# Shaping a minibinder for ACP phosphodiesterase

Our target is ACP phosphodiesterase from a Gammaproteobacteria bacterium, possibly just one domain of the protein.

Here is the target: MNHLAHLALAGESPHLVVGGFLGDFVKGRLDNRFEPGIEAGIRLHRAIDAFTDHNPKVRLAASRFEVHLRRYSGILLDILFDHLLAKEWENYYEDDLEEFSQHVLSLLVDNSDHLPPEALEVAIRMHRVNSLSKYGDVRFLENAFENISRRLTRKNPVADAVDSCLALLPDLRQDFQEFYPELMLYCADWNAP

And here is our starting binder, 63 residues long: MFMDGMSPEFRELFMEALRLLEDALEEREEEDEDGDGDSAANEEIREEARKAMRRLLRIIIFM

A model of the two together, with the target as the first chain:
């Protein structure tokens, strides 16, 4: 899962949202260098990734890629599952996706004093264009695959994989529809008193 | 004005880390093909490199 899912699953507290964002930026043992709510959000982010990576439905989804793409299946699924979440947002959440995106990205910018510099720069860029609201557009997939391919230093098939991944979407949609409610329940139990 | 919205120093560090992880992943696959490496240890190292590479890519895709 990528930014949309992690921010949607983080909870309502501003510090939990900040922690949900920081999970990709903060490595290693949590040692009280962040507020307790932020560190709880980082722990939830890490738990979401572990639950996702070990889930049989996610492993089935990863197995659907052609052999030459399987090295990249983790990042490709992160993108494709956030795309599916955005396209079918109304099936999982009552809020409007555009309003949700504006709200959580504003929370990150408003809590800039809690963000490492590299995290703050990403948050500002996402906030400027309200980026999460655009994840349901096929142009999001095209741009993301191009960005991955351009960042990799070795020759790779990722830029050319958009059409084959679009062809997988009906099967991946079914996998996601079975998986995401399980993840939502897992996260709800995580935050329960 | 920053390209990609990240300072040039941080962007260069991220790209260097990505390159090093990519090279390490390829070297471990070559060792397994030659039969000289420990296949279980190499697979564990490759899995950690894939996770690190995935994390970096999540950060930079949307910059």
């Amino acid at each position: 899962m990528n930014h949309l899912a992690h921010l949607a699953l983080a909870g309502e507290s501003p510090h939990l949202v900040v922690g949900g964002f920081l999970g990709d930026f903060v490595k290693g043992r949590l040692d009280n260098r962040f507020e307790p709510g932020i560190e709880a959000g980082i722990r939830l982010h890490r738990a979401i990734d572990a639950f996702t990576d070990h889930n049989p439905k996610v492993r089935l989804a990863a197995s659907r890629f052609e052999v030459h793409l399987r090295r990249y299946s983790g990042i490709l699924l992160d993108i494709l599952f956030d795309h599916l979440l955005a396209k079918e947002w109304e099936n999982y959440y009552e809020d409007d996706l555009e309003e949700f995106s504006q709200h959580v990205l504003s929370l990150l910018v408003d809590n800039s004093d809690h963000l490492p510099p590299e995290a703050l720069e990403v948050a500002i860029r996402m906030h400027r264009v309200n980026s999460l609201s655009k994840y349901g557009d096929v142009r999001f997939l095209e741009n993301a695959f191009e960005n991955i391919s351009r960042r990799l230093t070795r020759k790779n098939p990722v830029a050319d994989a958009v059409d084959s991944c679009l062809a997988l979407l009906p099967d991946l949609r079914q996998d996601f529809q079975e998986f995401y409610p399980e993840l939502m329940l897992y996260c709800a139990d995580w935050n329960a008193p | 004005m920053f390209m990609d919205g990240m300072s040039p120093e941080f962007r260069e560090l991220f790209m260097e880390a990505l390159r090093l992880l990519e090279d390490a992943l390829e070297e471990r696959e070559e060792e397994d093909e030659d039969g000289d490496g420990d296949s279980a240890a190499n697979e564990e190292i490759r899995e950690e490199a894939r996770k690190a590479m995935r994390r970096l890519l999540r950060i930079i895709i949307f910059m």

The site is mostly helical. It offers the target's acidic D24, D49, D53 and D78, its hydrophobic I75, I79, F140 and I148, and a helix bearing E118, E121 and R125. Target R71 and the R151–R154 stretch supply positive charge.

The binder brings two helices. The first runs along target R151–R154, while the second meets the acidic and hydrophobic patches.

All structures and binding effects here are model predictions, and experiments might disagree. Every edit is in the binder, and we compare each variant with the parent, the best design so far. Edits carry forward only when the variant beats it.

## E26→Q + E29→D

The predicted effect of E26→Q + E29→D on binding is neutral. Both sit in the first helix, where the glutamates form salt bridges with target R71. Q26 gives up its charge but still hydrogen-bonds to R71 and rests against target R154, and D29 keeps its bridge. That may be why so little changes. The parent stays.

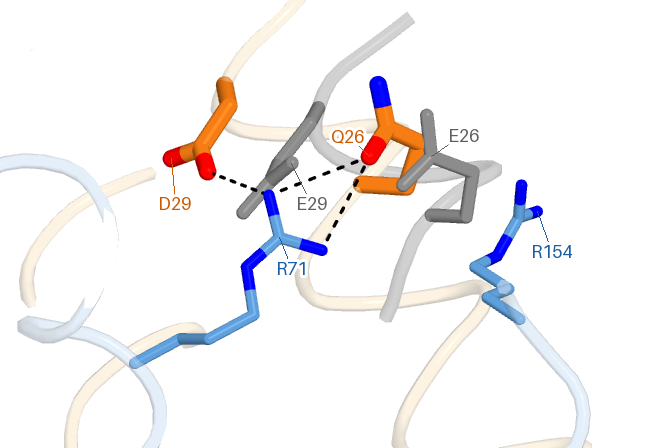
E26→Q + E29→D beside target R71 and R154, with old side chains gray, new ones orange and target residues blue. Only one of the repeated predictions is pictured each time, with dashes for its possible hydrogen bonds; the text goes by what most predictions agree on, which may be fewer bonds.

## L18→R + E22→D

The L18→R + E22→D variant's predicted grip is looser than before. In the parent's first helix, L18 lies against target R151, and E22 hydrogen-bonds to the backbone of target T153 and R154. The variant has no reliable placement, so we can only infer: arginine brings like charges together, and aspartate may fall short of the loop.

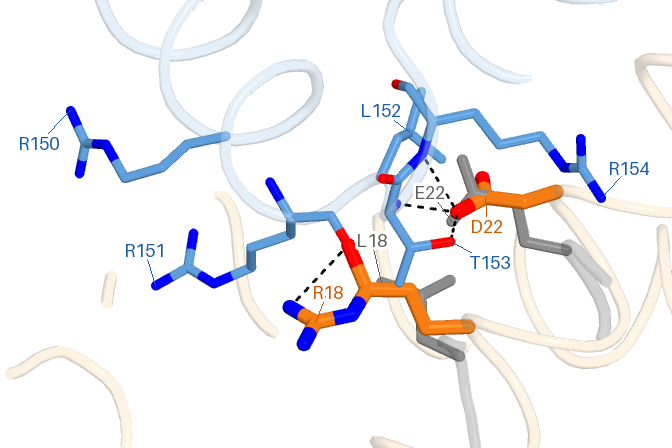
L18→R + E22→D with target residues R150 through R154.

## R19→K + E26→D + E29→M

In the model, R19→K + E26→D + E29→M seems to hurt binding. These edits alter R19, which rests on target T153, and both partners of target R71. One acid is shortened and the other removed, which could weaken the pairing with R71, but the variant's position is too uncertain to tell.

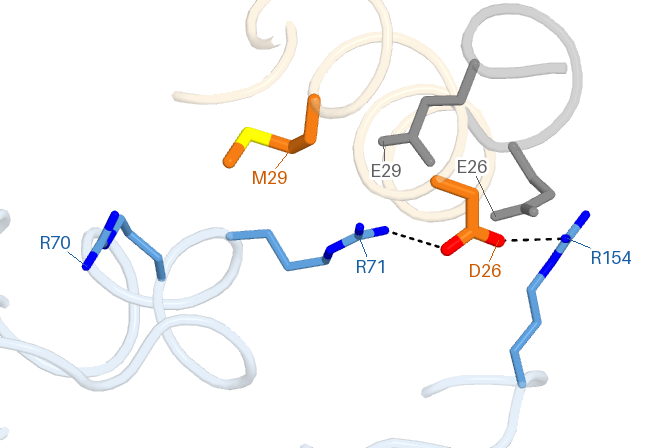
E26→D + E29→M near target R70, R71 and R154.

## E22→S + R54→K + R58→N

For E22→S + R54→K + R58→N, the prediction is a probable impairment, and no convincing complex emerges. In the parent's second helix, R54 pairs with target D53 and D78, and R58 with target D24, D49 and D78. Asparagine cannot form those salt bridges, making R58→N a plausible suspect, though we cannot separate it from its companions.

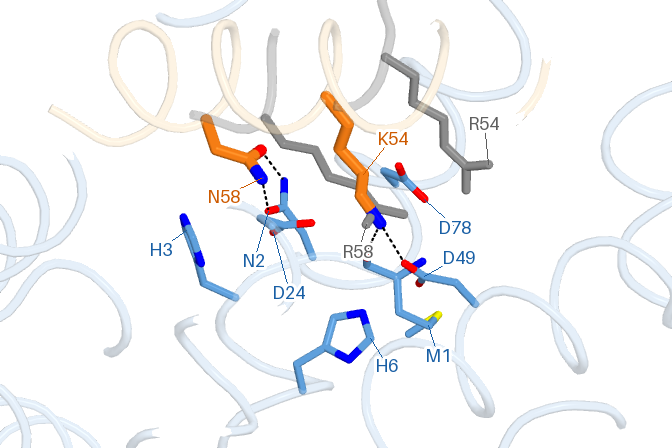
R58→N + R54→K among target residues including H3, D24, D49 and D78.

## E22→N + R54→K + I61→L

With E22→N + R54→K + I61→L, the computed verdict is a loss. The parent's I61, near the end of the second helix, nestles among target I75, I79, A144 and I148. Leucine is similarly hydrophobic but branches differently, and the other edits alter polar contacts. Without a trustworthy structure, the cause remains open.

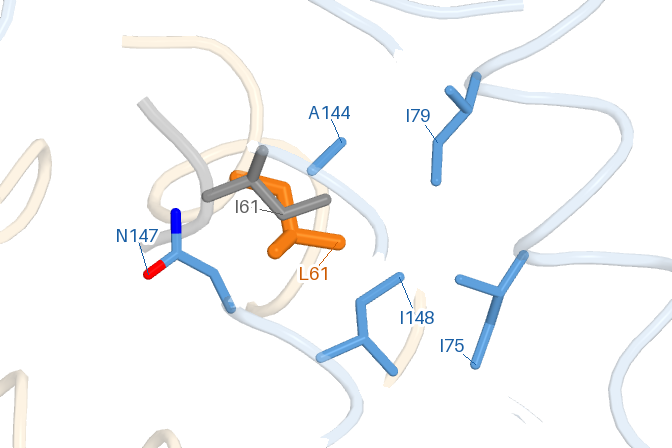
I61→L beside target I75, I79, A144, N147 and I148.

## E22→V + R54→Y

E22→V + R54→Y is a predicted loss for binding. Valine's side chain cannot hydrogen-bond to the target loop, and tyrosine offers no positive charge to target D53 and D78. Losing polar contacts on both helices may be too much, although the model gives no dependable arrangement to inspect.

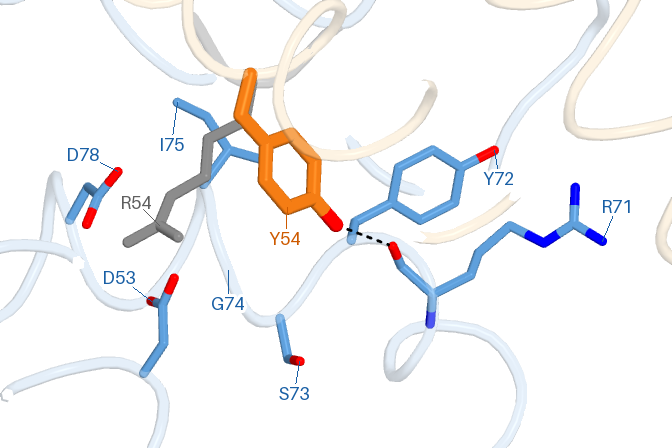
R54→Y with target D53, G74, I75, D78 and neighbors.

## M6→I + E22→D + I59→F

The modelled effect of M6→I + E22→D + I59→F is detrimental. In the parent, M6 in the opening loop only grazes target E121, while I59 sits against target D24 and F25. A phenyl ring might crowd that spot, and aspartate again shortens the reach at 22. These are guesses, since the binder finds no clear seat.

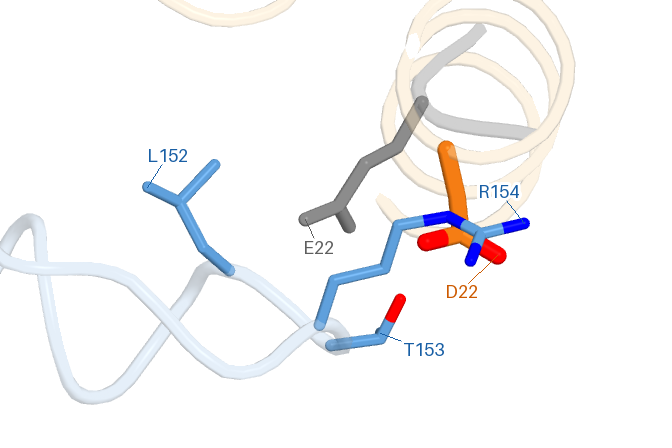
E22→D, laid onto the parent's pose, beside target L152, T153 and R154.

## M6→F + I60→L + I61→L

The M6→F + I60→L + I61→L variant's predicted grip is no tighter or looser than before. F6 now leans on target E121, and L60 keeps the contact with target R151. L61 holds target A144 and I148 but loses I75, I79 and the backbone hydrogen bond to N147. Gains and losses may cancel, and we still have the starting design as parent.

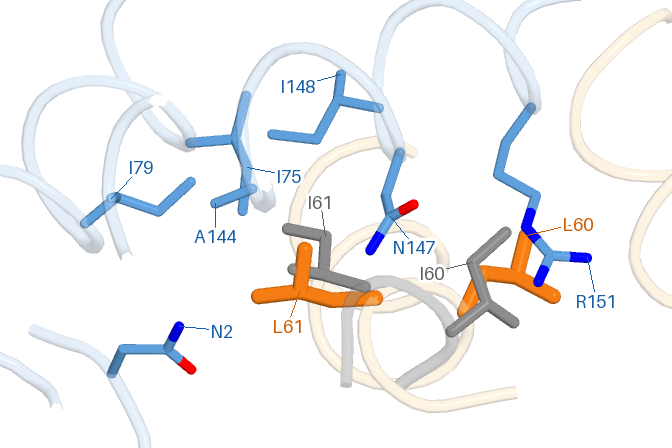
I61→L + I60→L near target I75, I79, A144, I148 and R151.

## M6→W + F10→A + I45→R

By prediction, M6→W + F10→A + I45→R seems to help binding. Where methionine barely reached the target, W6 lies against its E118 and E121 and hydrogen-bonds to the E118 backbone. Tryptophan suits this job, having both a broad face and a hydrogen-bond donor.

Position 10 only skims the target before and after, and position 45 makes no lasting contact. W6 is thus the likeliest contributor, though it is not tested alone. All three edits enter the new parent.

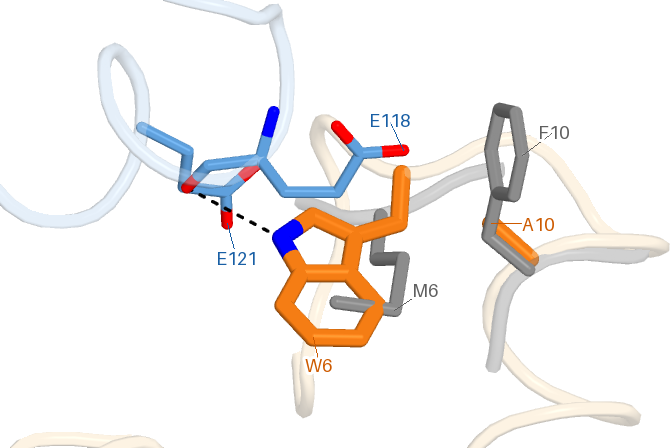
M6→W + F10→A beside target E118 and E121, with the old binder laid onto the new pose.

## F2→H + R54→K + L57→V

F2→H + R54→K + L57→V is a probable impairment in the model. The binder shifts, and H2 in the opening loop nearly loses the contact that F2 made with target R151. K54 pairs with target D49 and D53, leaving G74, I75 and D78. V57 keeps target I75 and gains I79, but loses I148 and L152. The cost may lie in this overall reseating.

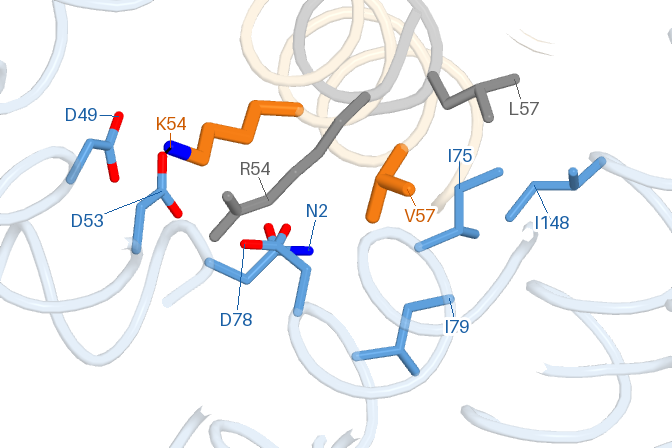
R54→K + L57→V among target residues including D49, D53, I75, D78, I79 and I148.

## F2→L + E29→L + I59→V

For F2→L + E29→L + I59→V, the predicted verdict is a loss. The edits remove the ring lying on target R151, remove an acid paired with target R71, and trim the side chain touching target F25. Each could cost something, but the modelled complex is too uncertain to say which does.

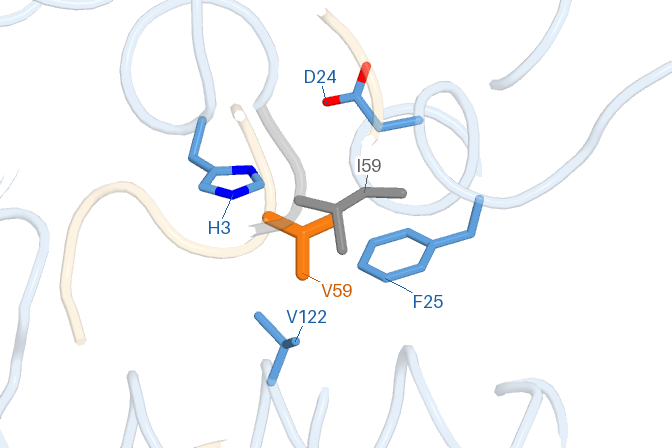
I59→V near target H3, D24, F25 and V122.

## M3→I + E22→L + E43→V

M3→I + E22→L + E43→V is a large predicted loss for binding, with no credible placement. In the parent, M3 only brushes target E121 and R125, and E43 has no stable partner on the target. Leucine removes E22's hydrogen bonds to the target loop, perhaps with nothing replacing them here. The other edits could also disturb the binder's own shape.

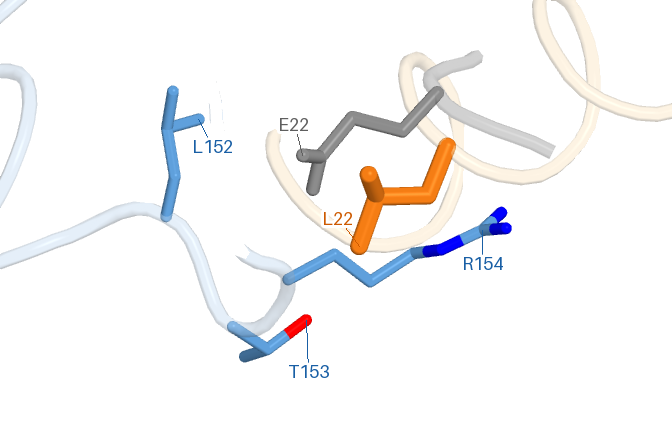
E22→L beside target L152, T153 and R154.

## F2→Y + R54→T + I61→L

The computed effect of F2→Y + R54→T + I61→L is strongly detrimental. Tyrosine adds a hydroxyl near target R151, and leucine reshapes the fit around target A144 and I148. Threonine cannot replace R54's salt bridges to target D53 and D78. As with R54→Y, the missing charge is a reasonable suspect, but we have no firm structure to check.

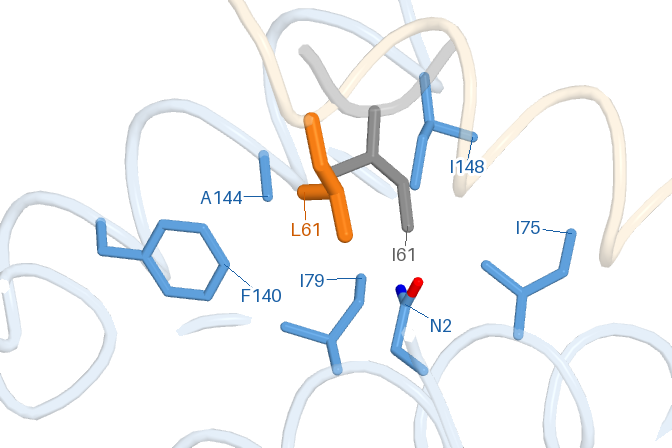
I61→L among target N2, I75, I79, F140, A144 and I148.

## E22→K + E26→H + M63→R

The E22→K + E26→H + M63→R variant's predicted grip is much looser than before. Both acids facing target R154 disappear, one becoming positive, and the terminal methionine resting on target E121 and V122 becomes charged. Repulsion near R154 would make chemical sense, though the binder's location is unresolved.

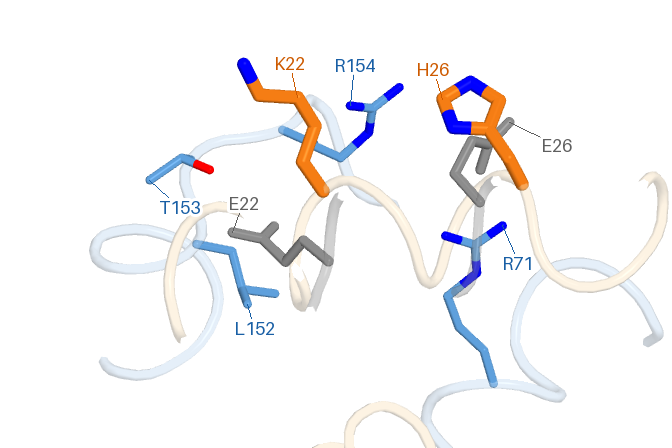
E22→K + E26→H, laid onto the parent's pose, near target R71 and L152 through R154.

## R54→K + L57→T

In the model, R54→K + L57→T seems to help binding. K54 keeps the salt bridge to target D53 and the contacts with G74 and I75, and now rests against D78 without a bridge. The smaller T57 still touches target I75 and I148 but releases L152.

Nearby, binder E47 gains a salt bridge to target R59, and binder K51 and M53 meet target D53 and I75, respectively. Perhaps a smaller residue at 57 lets the helix settle differently. Lysine at 54 also appears in losing variants, so its effect likely depends on its company. Both edits join the parent.

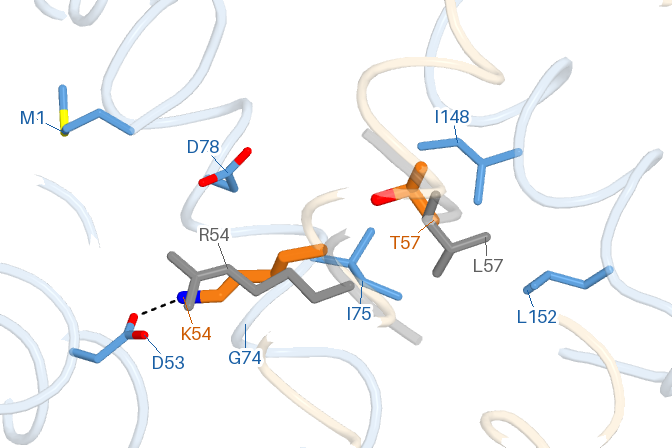
R54→K + L57→T with target residues including D53, G74, I75, D78, I148 and L152.

## E9→P + I61→L

For E9→P + I61→L, we get a predicted impairment. E9, early in the first helix, has no steady target partner, whereas P9 touches target P117. L61 keeps target F140 and A144 but loses I79, I148 and the backbone hydrogen bond to N147. Leucine again appears to fit less fully, though proline may matter too, since the opening loop's contacts rearrange.

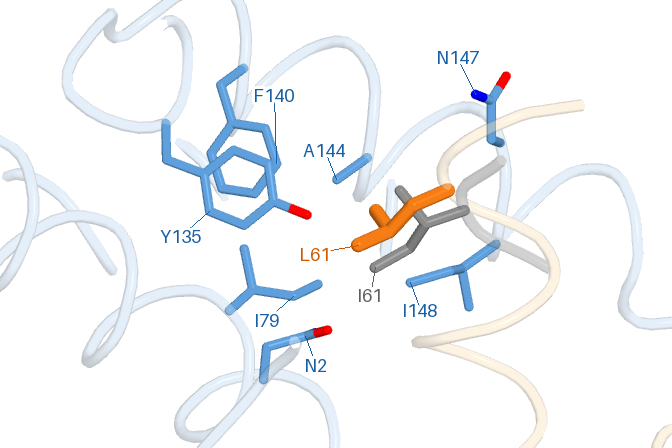
I61→L among target residues including I79, F140, A144, N147 and I148.

## L18→R + E26→A

With L18→R + E26→A, the computed verdict is a large loss. R18 trades leucine's contact with target L152 for one with T153 and a hydrogen bond to the R151 backbone. A26 hardly reaches target R154, on which glutamate rested. Adding a positive charge while removing a negative one probably suits this basic stretch poorly, despite the new bond.

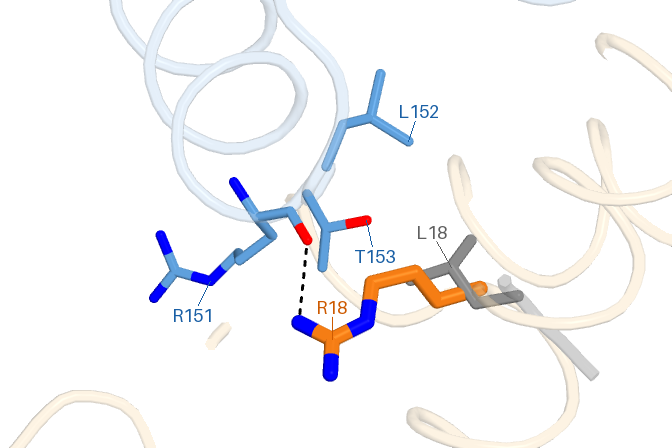
L18→R beside target R151, L152 and T153.

## L18→V + E22→L + T57→S

L18→V + E22→L + T57→S is a large predicted gain for binding. V18 leaves target L152, and L22 now lies against target R151 and L152. The hydrogen bonds that E22 made to target T153 and R154 pass to binder E26. S57 keeps its contacts with target I75 and I148, and binder W6 gains contacts with target P117 and E121.

The first helix appears to have moved by about a turn, with 22 taking over from 18, and 26 from 22. That could explain why E22→L succeeds here after appearing in a much poorer variant, although no single edit can claim the credit. All three carry forward.

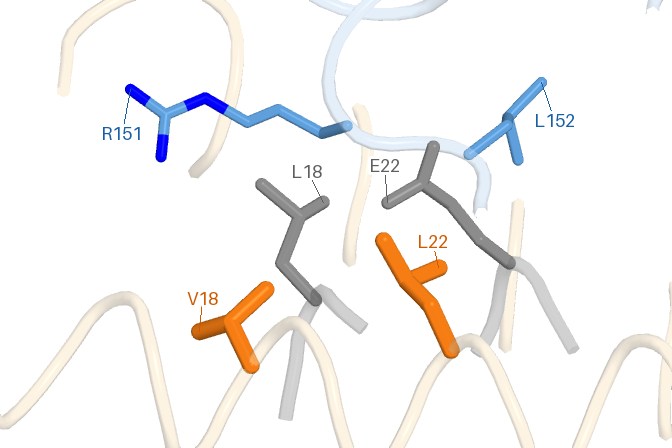
E22→L + L18→V beside target R151 and L152, with the old binder laid onto the new pose.

## The resulting design

That variant is our best overall: MFMDGWSPEARELFMEAVRLLLDALEEREEEDEDGDGDSAANEERREEARKAMKRLSRIIIFM

Relative to the start, it carries M6→W + F10→A + L18→V + E22→L + I45→R + R54→K + L57→S. It is predicted to bind far better, and its interface is modelled with confidence.

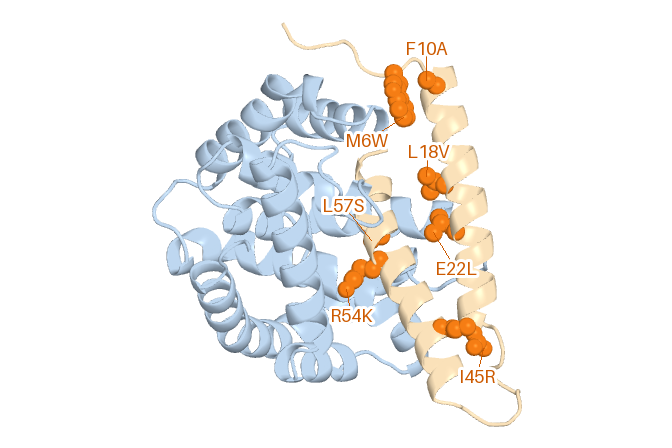
The whole final complex, with the target pale blue, the binder pale orange and side chains that differ from the start as orange spheres.

## What this target wants

On the binder's second helix, the predictions favor positive charge facing the target's acids: R58 for D24, D49 and D78, and lysine or arginine at 54 for D53. Next to these, they favor a small serine or threonine at 57, against target I75 and I148.

Hydrophobic side chains carry the end of the chain. Binder I59 meets target F25, I60 meets target I148 and R151, and I61 sits among target I79, F140, A144 and I148. Binder F62 reaches target V122, M126 and Y135. In the opening loop, the predictions favor tryptophan at 6, against target P117, E118 and E121.

On the first helix, they favor a hydrophobic residue against target L152, then a glutamate about one turn later to hydrogen-bond with the T153–R154 backbone. Binder L22 and E26 fill those roles, while D23, E29, E30 and E33 answer the charges of target R154 and R71.

The predictions argue against adding positive charge at binder 18 or 22, removing it at 54 or 58, and leaving the target loop without a hydrogen-bond partner. Leucine at 61 never appears in an improved variant. Since every edit comes with companions, these preferences are inferences from combinations, and a side chain's value can change with how its helix sits.